The target is a PilZ domain-containing protein from Desulfoluna, and the sequence here may be just one domain of it. The site is mostly a surface of beta strands, where hydrophobic side chains lie beside acidic ones.

Target sequence: MEKRKHARFNSTNLLSYACVNAENTVVQQGMGKTLDVSEGGILLETHVPIDPSHRVQLDIGFRDDVVEMTGDVAYTRTGETGRSESGIRFGEHSEKDHEVLLKFIEGFQKV

The binder is an antibody Fv, which starts as: VH: QVQLVETGGGLVQPGGSLRLSCEASEIAISDYALTWVRQAPGKGLEWVSLISPGGVISLSDSLKGRFTVSRDNSKNTMNLEMNSLRAGDTAVYYCARLGGPGQAYLDVWGQGTTVTVSS VL: AIQLTQSPSSLSASVGDRVTITCQATHDDYIIINWYQQKPGKAPKLLIYDTDKLKTGVPSRFSGSGFGTTFTFTISSLQPEDIATYFCHQSWGYRDIFGPGTKVEIK

In silico complex, binder last:
């Protein structure tokens, strides 16, 4: 459990997200803290709830590799910190994109 | 030597239209997010729009309905269509690249193109 | 959405002085700040990324720090070529927000 905001925060756990409408235009954007990640999805903590009615795009990066991962909000809940937590299920993606995701997962687990 | 070169600036009357282009060299623009950032004389930097590698468009709320951003991958250009121009749109317009993979900063900037809206 | 402020809006200092500029966000939203230098008539140039990382080729007298809503940019020993306006910046990858800038001059 984080007791001091300062000691636990680092940029490797953060990623940007965008909610995109049917016209392929951003309608909501922000940063989220990765609480958990797997090959199938990610649990993202945000200050503002993610609108589940839109497609979610996430910038998943590892070193020099970045992919835009698309997903849907599977569930949203209020976390213990009072912030929003959204479970996002990844959609179909290429094997190259999947390789970047696996490296991201590996890097996240080493923290 | 990645370079971004803006063209299309000039003098235009209020209510007029103008098209800006940003041509990239030594990169494929479809691999990066590209942005338009403007700066009015003596003022700070104002974000205008972005187009992501996947073609997702983000545009400043105050400019929706007047400005449109697009990308032509065959010409390696990003374009900004500006309509219903006002004196407040007078600025230097910069094209900039959101950094390399995994990074969220503007690492390459063009020299800018000047748009002047006056009668 | 968050907004960024900077203080001071301008400053004047002597060569060799330590200069500190503050960037403040209106609320916490997992903020990471980049810093740009803009000399008169030129495009902005990236100096500091990810709050505290120095861009390759940038002199080590430049540094950044902070977290939460308060971030600082420091020039440890001001040089004549550092006359410029300095901007803080937050990007979420799909939208960018800039501070209003701080003009640095030599006395």
């Amino acid at each position: 459990m984080e007791k001091r905001k300062h000691a636990r925060f680092n940029s490797t756990n953060l990623l940007s997200y965008a909610c995109v409408n049917a016209e392929n235009t951003v309608v909501q954007q922000g940063m989220g803290k990765t609480l958990d990640v797997s090959e199938g999805g990610i649990l993202l903590e945000t200050h503002v709830p993610i609108d589940p009615s839109h497609r979610v795009q996430l910038d998943i990066g590892f070193r020099d590799d970045v992919v835009e991962m698309t997903g849907d909000v599977a569930y949203t809940r209020t976390g213990e910190t009072g912030r929003s937590e959204s479970g996002i299920r990844f959609g179909e993606h290429s094997e190259k994109d999947h390789e970047v995701l696996l490296k991201f997962i590996e890097g996240f687990q080493k923290v | 030597q990645v370079q971004l070169v803006e063209t299309g600036g000039g003098l235009v009357q209020p209510g007029g239209s103008l098209r800006l282009s940003c041509e990239a060299s030594e990169i494929a623009i479809s691999d990066y997010a590209l942005t338009w950032v403007r700066q009015a004389p003596g003022k700070g930097l104002e974000w205008v729009s972005l187009i992501s590698p996947g073609g997702v468009i983000s545009l400043s709320d105050s400019l929706k309905g007047r400005f449109t951003v697009s990308r032509d991958n065959s010409k390696n250009t990003m374009n900004l269509e500006m309509n219903s121009l006002r004196a407040g749109d007078t600025a230097v317009y910069y094209c900039a690249r959101l950094g390399g993979p995994g990074q969220a900063y503007l690492d390459v900037w063009g020299q800018g193109t000047t748009v002047t809206v006056s009668s | 959405a968050i907004q960024l402020t900077q203080s001071p809006s301008s400053l004047s200092a002597s060569v060799g002085d330590r200069v500190t500029i503050t960037c403040q966000a209106t609320h916490d939203d997992y903020i990471i700040i980049n810093w740009y230098q803009q000399k008169p008539g030129k495009a902005p140039k990236l100096l500091i990324y990810d709050t505290d990382k120095l861009k390759t080729g940038v002199p080590s007298r430049f540094s950044g720090s902070g977290f939460g809503t308060t971030f600082t940019f420091t020039i440890s020993s001001l040089q004549p070529e550092d006359i410029a306006t300095y901007f803080c910046h937050q990007s979420w990858g799909y939208r960018d927000i800039f501070g209003p800038g701080t003009k640095v001059e030599i006395k």

Binder residues carry the label HC (heavy chain) or LC (light chain), and unlabelled residues belong to the target. Numbering runs sequentially along each chain, not by an antibody scheme. All structures and effects on binding are computed, and none has been tested by experiment. The starting design is the first running best.

HC Gly54 in CDR-H2 hydrogen-bonds through its backbone to Glu68, and HC Gly102 in CDR-H3 grazes Val66. LC Trp92 in CDR-L3 covers Gln29, Gly30 and Met31, with a backbone bond to Ser16. Does the mutant with HC G54L, HC G102D and LC W92R gain or lose affinity?

Result: It is predicted to lose a great deal, and has no reliable pose. Trading a broad ring for a flexible, charged side chain may cost packing, though any of the three mutations could contribute.

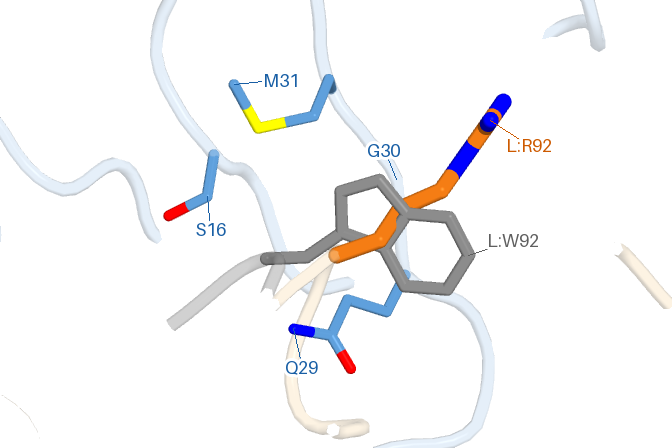
LC W92R overlaid on the earlier pose, with the old side chain gray, the new one orange, and target Ser16, Gln29, Gly30 and Met31 blue. Throughout, dashed lines are the polar contacts of just the one model drawn; the text follows the consensus of the predictions, so the two can differ.

LC Asp29 in CDR-L1 brushes Met31 and His47. LC Tyr94 in CDR-L3 rests on Tyr17, Ala18 and Val26 and hydrogen-bonds to Asp59 and Glu68. Would you expect LC D29E and LC Y94F, with LC W92L over Met31, to help engage the target?

Result: No, they should hinder engagement. The binder's placement is uncertain, but leucine may cover the strand less well than tryptophan. The mutations' separate effects are unknown.

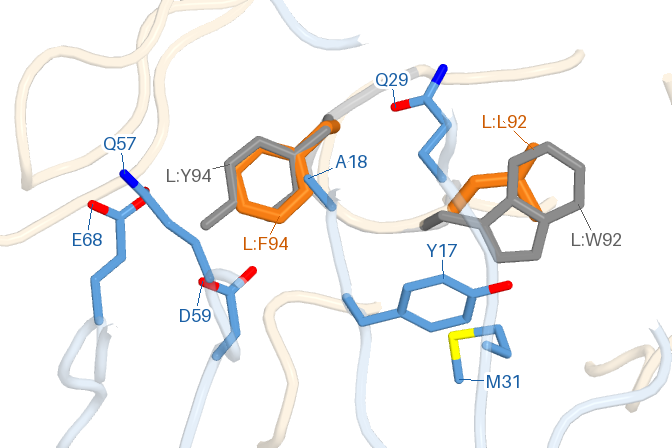
LC Y94F and LC W92L near target Tyr17, Ala18, Met31 and Glu68.

HC Gln103 in CDR-H3 has no lasting contact, while LC Gly93 skims Ser16 and Gln29 and LC Asp29 skims Met31 and His47. How would HC Q103L, LC D29A and LC G93H change the interaction?

Result: They would weaken it greatly in the prediction, leaving no dependable pose. Histidine possibly crowds the spot where CDR-L3 runs close to the target.

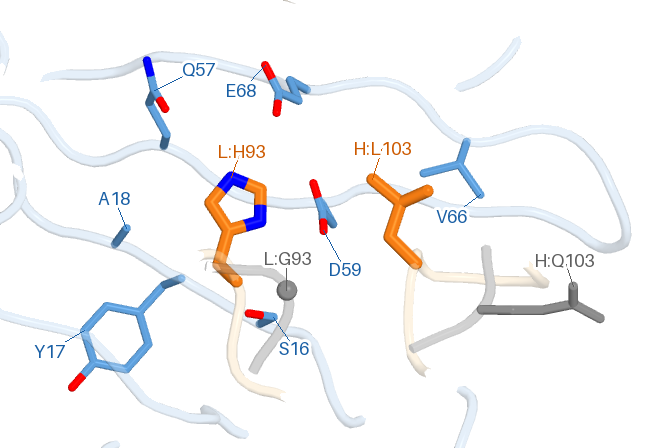
LC G93H and HC Q103L near target Ser16, Asp59 and Val66.

HC Val56 in CDR-H2 leans on Val20. LC Tyr30 in CDR-L1 sits against Leu14, Met31 and His47 and hydrogen-bonds to Glu45 and Arg83. Could you say whether HC V56Y and LC Y30Q, with LC G93S beside Ser16, are favourable?

Result: No, they are predicted to be very unfavourable. The new contacts cannot be trusted, but losing the CDR-L1 ring from a hydrophobic patch is a plausible cause.

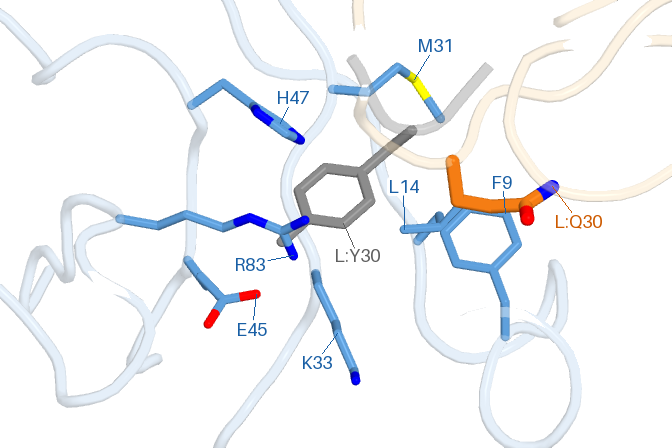
LC Y30Q overlaid on the earlier pose, near target Leu14, Met31, Glu45 and Arg83.

LC Asp28 in CDR-L1 just reaches His47, and LC Gln90 in CDR-L3 makes no consistent contact. How do LC D28F and LC Q90H, with HC V56I at the Val20 contact, change affinity?

Result: They probably lower it, by the prediction. No clear pose emerges, and the modest original contacts do not explain the loss.

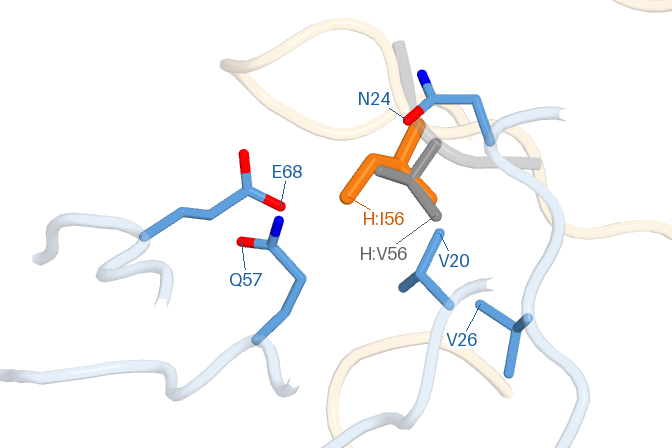
HC V56I near target Val20, Asn24 and Val26.

In CDR-L1, LC Asp28 and LC Ile32 lightly touch His47 and Leu14 respectively, while LC Trp92 lies across Gln29 to Met31. Does the mutant with LC D28R, LC I32M and LC W92L lose affinity?

Result: Yes, much of the predicted affinity is lost, with no settled pose. Another setback involving LC Trp92 suggests that its ring matters, although it is never changed alone.

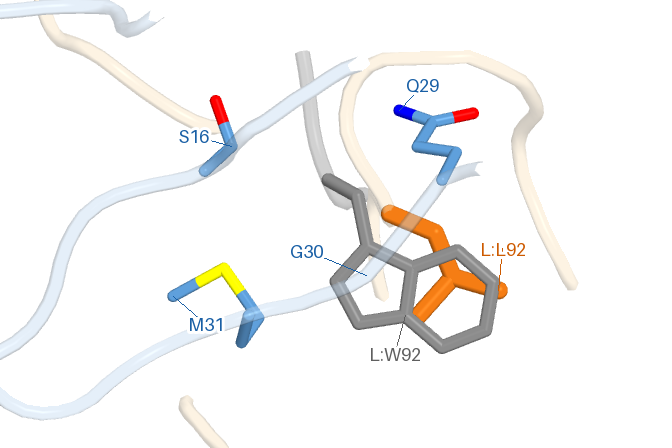
LC W92L overlaid on the earlier pose, near target Gln29, Gly30 and Met31.

In CDR-H2, HC Ser52 hydrogen-bonds to Glu68 and HC Pro53 grazes it. LC Arg95 in CDR-L3 holds Gln29 by packing and a backbone bond. Do HC S52Q, HC P53Y and LC R95K bring a gain or a loss of affinity?

Result: They bring a large predicted loss. The pose is unreliable, but glutamine may be too long to reproduce serine's hydrogen bond.

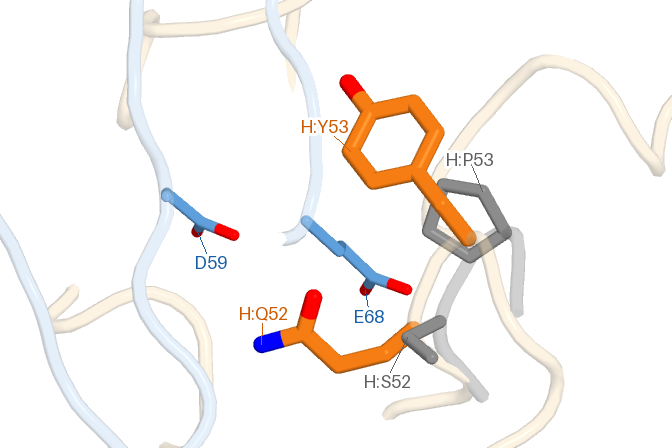
HC P53Y and HC S52Q overlaid on the earlier pose, near target Asp59 and Glu68.

HC Ser52 and LC Tyr94 both hydrogen-bond to Glu68, and LC Asp29 sits loosely by Met31 and His47. Would you expect HC S52H, LC D29G and LC Y94W to help?

Result: No, they are expected to hinder engagement severely. The binder cannot be placed with confidence, perhaps because two larger side chains crowd the area around Glu68.

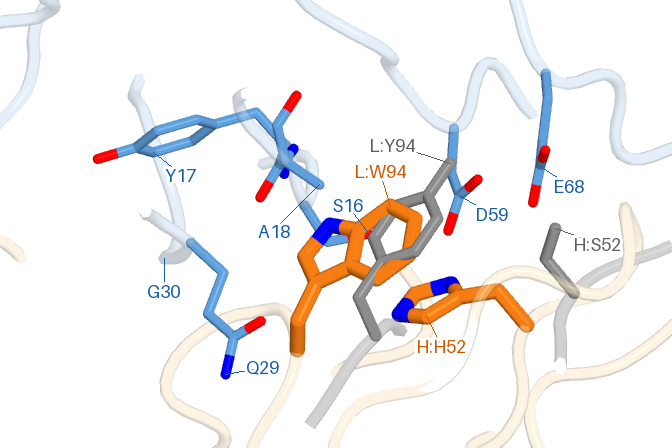
LC Y94W and HC S52H near target Tyr17, Ala18, Asp59 and Glu68.

HC Ser58 in CDR-H2 meets Val26, HC Pro101 in CDR-H3 rests against Asp64 and Val66, and LC Arg95 lies along Gln29. How would HC S58G, HC P101G and LC R95P change the interaction?

Result: They would weaken the modelled interaction sharply, and no firm pose remains. The glycines may loosen their loops, while proline restricts the backbone and removes a hydrogen-bond donor.

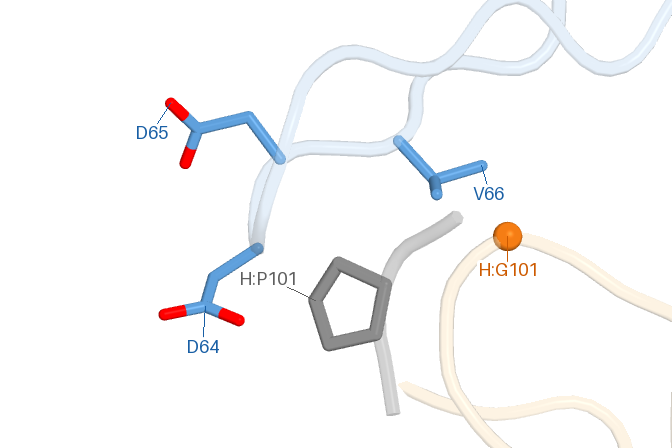
HC P101G overlaid on the earlier pose, near target Asp64, Asp65 and Val66.

HC Gly100 in CDR-H3 has no stable contact with the target. Is HC G100F a favourable change?

Result: It is predicted to be neutral and is not kept. The phenylalanine finds no steady partner either, which probably explains why its bulk adds nothing. Elsewhere, LC Tyr30 gains packing against Arg83.

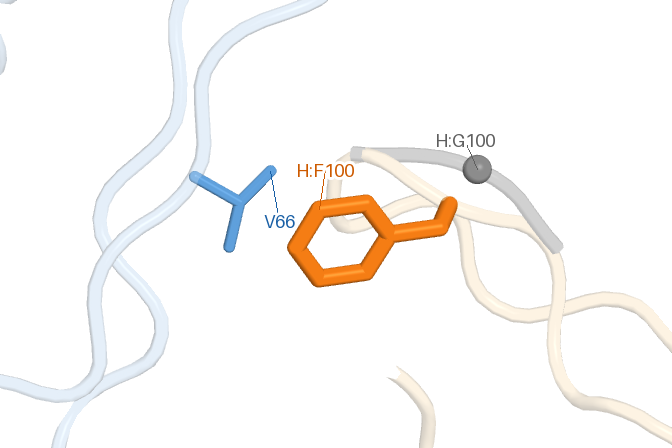
HC G100F near target Val66.

HC Ile57 in CDR-H2 pairs its backbone with those of Asn24 and Val26, HC Pro101 touches Asp64 and Val66, and LC Gln90 has no regular partner. How do HC I57F, HC P101K and LC Q90E change affinity?

Result: They lower the computed affinity. Losing proline's rigidity could unsettle CDR-H3, but without a trustworthy pose the cause stays open.

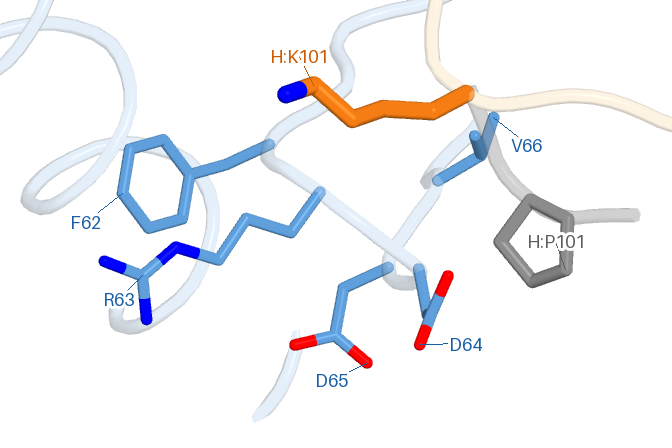
HC P101K overlaid on the earlier pose, near target Arg63, Asp64 and Val66.

LC Tyr30 sets its ring against Leu14, Met31 and His47 and bonds to Glu45 and Arg83. Does LC Y30H alone cost affinity?

Result: Yes, predicted affinity falls steeply and the pose becomes uncertain. This single mutation shows that the position matters. Histidine is smaller and more polar, so it probably fills this largely hydrophobic patch poorly.

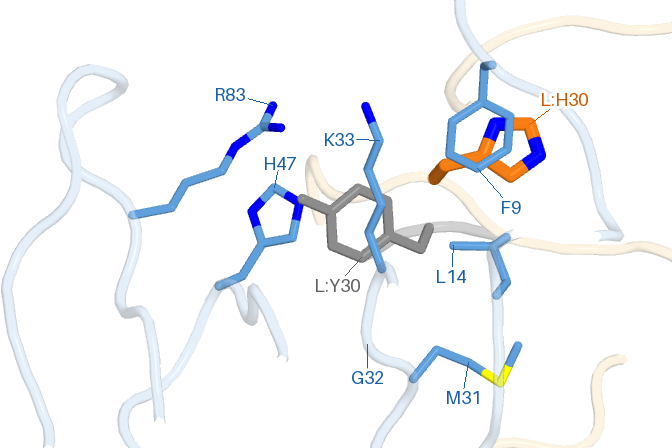
LC Y30H overlaid on the earlier pose, near target Phe9, Leu14, Met31 and His47.

HC Tyr105 in CDR-H3 makes no persistent contact. Does HC Y105R gain or lose affinity compared with the running best, which is still the starting design?

Result: It gains predicted affinity and becomes the running best. The arginine has no steady contact either, but the pose shifts. HC Gln103 now meets Val66, and the backbone of LC Gly93 bonds to Ser16, while CDR-H2 gives up its Val20 packing and backbone bonds to Asn24. The benefit seems indirect, perhaps from the new fit or from attraction to the target's acidic residues.

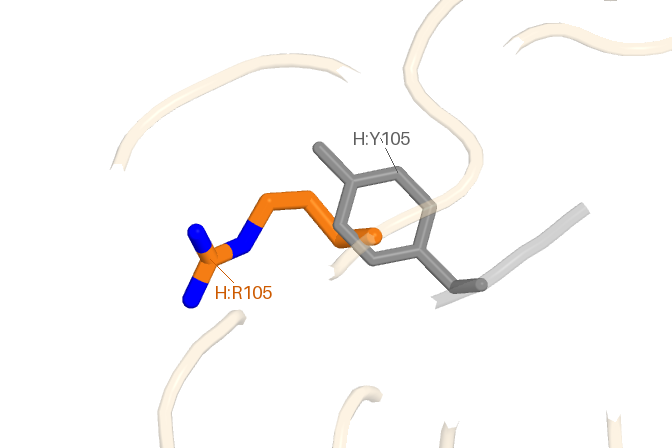
HC Y105R, with no target residue close enough to be drawn.

In this pose, HC Ile57 and HC Leu106 of CDR-H3 lack stable contacts. LC Tyr30 nestles among residues including Leu14, Met31, Lys33 and His47, still bonding to Glu45 and Arg83. Would you expect HC I57T, HC L106R and LC Y30F to help?

Result: Yes, they are predicted to help greatly, and all three enter the running best. HC Arg106 forms a salt bridge with Asp64. LC Phe30 gives up the hydrogen bonds but keeps the packing and adds Phe9 and Thr46, while HC Thr57 has no steady contact. Elsewhere, HC Pro101 reaches Leu14 and Met31, and HC Gln103 bonds to the backbone of Arg63. The charge pair and the well-seated nonpolar ring are both plausible contributors, though neither is tested alone.

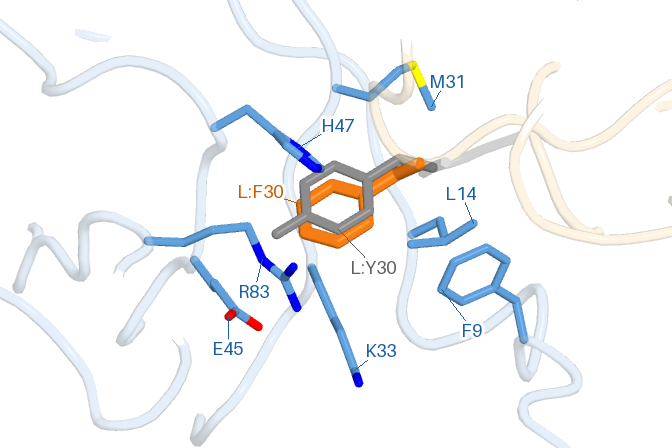
LC Y30F among target Phe9, Leu14, Met31, Glu45, His47 and Arg83.

HC Pro53 makes only glancing contact with Glu68. How would HC P53R change the interaction?

Result: It likely wouldn't change it, according to the prediction, so the proline stays. The arginine forms a salt bridge with Asp97, bonds to the backbone of Val66 and lies against Val67 and Glu68. Other contacts appear too, but LC Asp50 loses its hydrogen bond to Ser11. The cost of ordering and desolvating a long side chain may offset the gains.

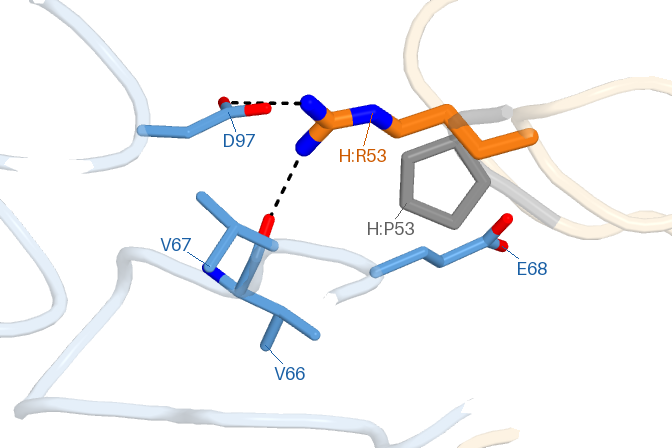
HC P53R near target Val66, Val67, Glu68 and Asp97.

HC Arg106 pairs with Asp64, and the backbone of LC Gly93 bonds to Ser16 and Gln29. LC Tyr94 touches Ala18, Gln57 and Asp59 and bonds to Glu68. Could you say whether HC R106N, LC G93L and LC Y94H are favourable?

Result: No, they are computed to be strongly unfavourable, with no credible pose. Asparagine cannot keep the salt bridge, leucine may push CDR-L3 off the strands, and histidine offers less hydrophobic surface. Any of these could be responsible.

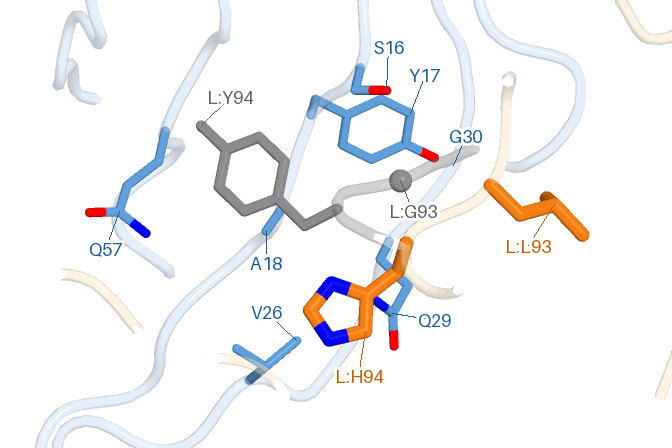
LC Y94H and LC G93L overlaid on the earlier pose, near target Ser16, Ala18 and Gln29.

In the running best, HC Arg105 now has a salt bridge to Asp64. The backbone of HC Gly54 bonds to Glu68, as does LC Tyr94 from its seat on Ala18. How do HC G54K, HC R105Y and LC Y94F change affinity?

Result: They raise predicted affinity, and this mutant becomes the running best. HC Lys54 keeps the backbone bond to Glu68, adds one to Asn24 and forms a salt bridge with Asp97. The restored HC Tyr105 hydrogen-bonds to Asp64 and the backbone of Arg63. LC Phe94 lies against Ser16, Tyr17, Ala18, Gln57 and Glu68, with a backbone bond to Gln29. HC Gly55 and HC Val56 recover their contacts with Asn24 and Val20, while HC Gln103 loses its bond to Arg63. Better seating of CDR-H2 and CDR-L3 may explain the gain, but no single mutation can be credited.

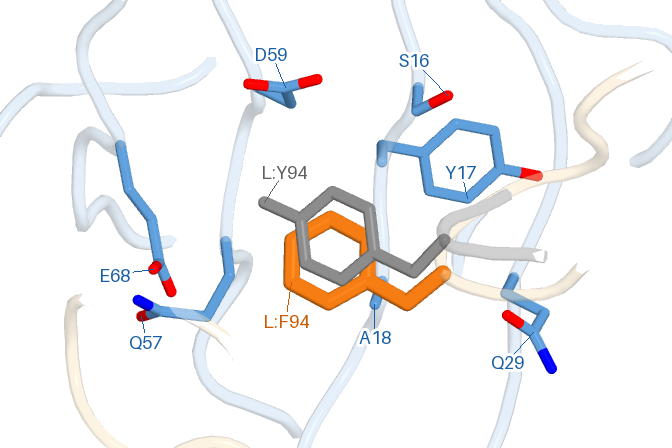
LC Y94F among target Ser16, Tyr17, Ala18, Gln57 and Glu68.

HC Arg106 now bonds to the backbones of Arg63 and Asp64, LC Gly93 makes backbone bonds to Ser16 and Gly30, and LC Arg95 rests on Gln29. Does the mutant with HC R106L, LC G93A and LC R95S lose affinity?

Result: Yes, the predicted loss is large, and no convincing pose is found. Leucine cannot supply arginine's hydrogen bonds, serine offers less packing, and even alanine may be too bulky so near the strands. Their shares cannot be separated.

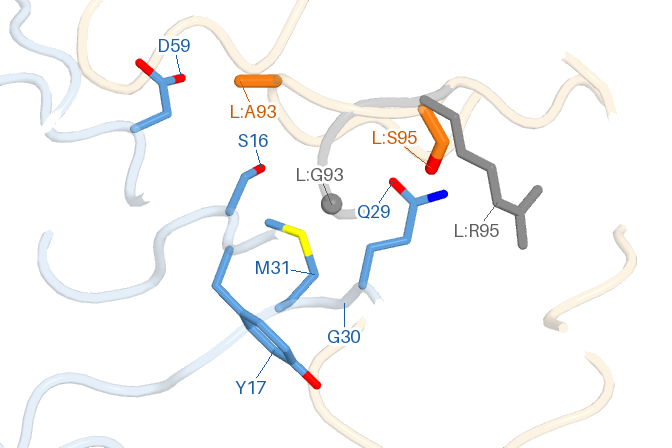
LC G93A and LC R95S overlaid on the earlier pose, near target Ser16, Gln29 and Gly30.

The best design overall carries HC G54K, HC I57T, HC L106R, LC Y30F and LC Y94F, with HC Tyr105 back as it began. It has a confidently modelled interface and is predicted to bind far better than the start.

Final sequence: VH: QVQLVETGGGLVQPGGSLRLSCEASEIAISDYALTWVRQAPGKGLEWVSLISPKGVTSLSDSLKGRFTVSRDNSKNTMNLEMNSLRAGDTAVYYCARLGGPGQAYRDVWGQGTTVTVSS VL: AIQLTQSPSSLSASVGDRVTITCQATHDDFIIINWYQQKPGKAPKLLIYDTDKLKTGVPSRFSGSGFGTTFTFTISSLQPEDIATYFCHQSWGFRDIFGPGTKVEIK

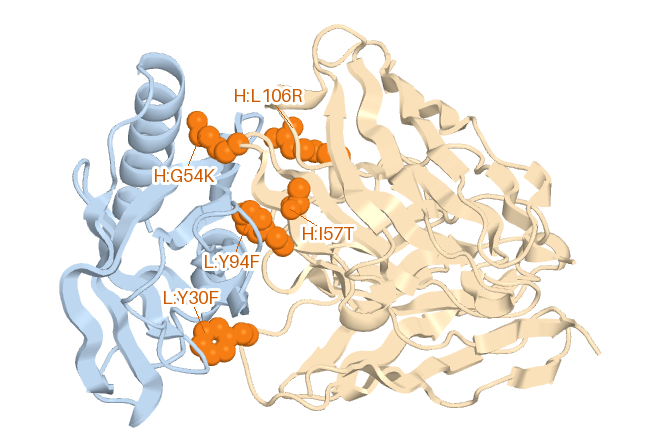
The final complex, with the target pale blue, the binder pale orange and the side chains that differ from the start as orange spheres.

What does this target want from a binder? The predictions favour an aromatic core on the light chain: LC Phe30 against Leu14, Met31 and His47, LC Trp92 over Gly30 and Met31, and LC Phe94 on Tyr17 and Ala18. Tyrosine's hydroxyl appears dispensable at both phenylalanine positions. LC Gly93 seems to let the backbone come close enough to bond to the strands.

On the heavy chain, they favour polar and positive side chains facing the acidic residues: a small HC Ser52 at Glu68, HC Lys54 at Asp97, and HC Tyr105 and HC Arg106 at the Asp64 loop. HC Val56 and HC Pro101 add hydrophobic packing. Extra contacts alone need not improve predicted binding, as HC P53R shows.

The clearest thing to avoid is histidine in place of LC Phe30. The predictions also disfavour replacing LC Trp92, LC Arg95 or HC Pro101 and enlarging LC Gly93 or HC Ser52, though that evidence comes only from mutants with several changes at once.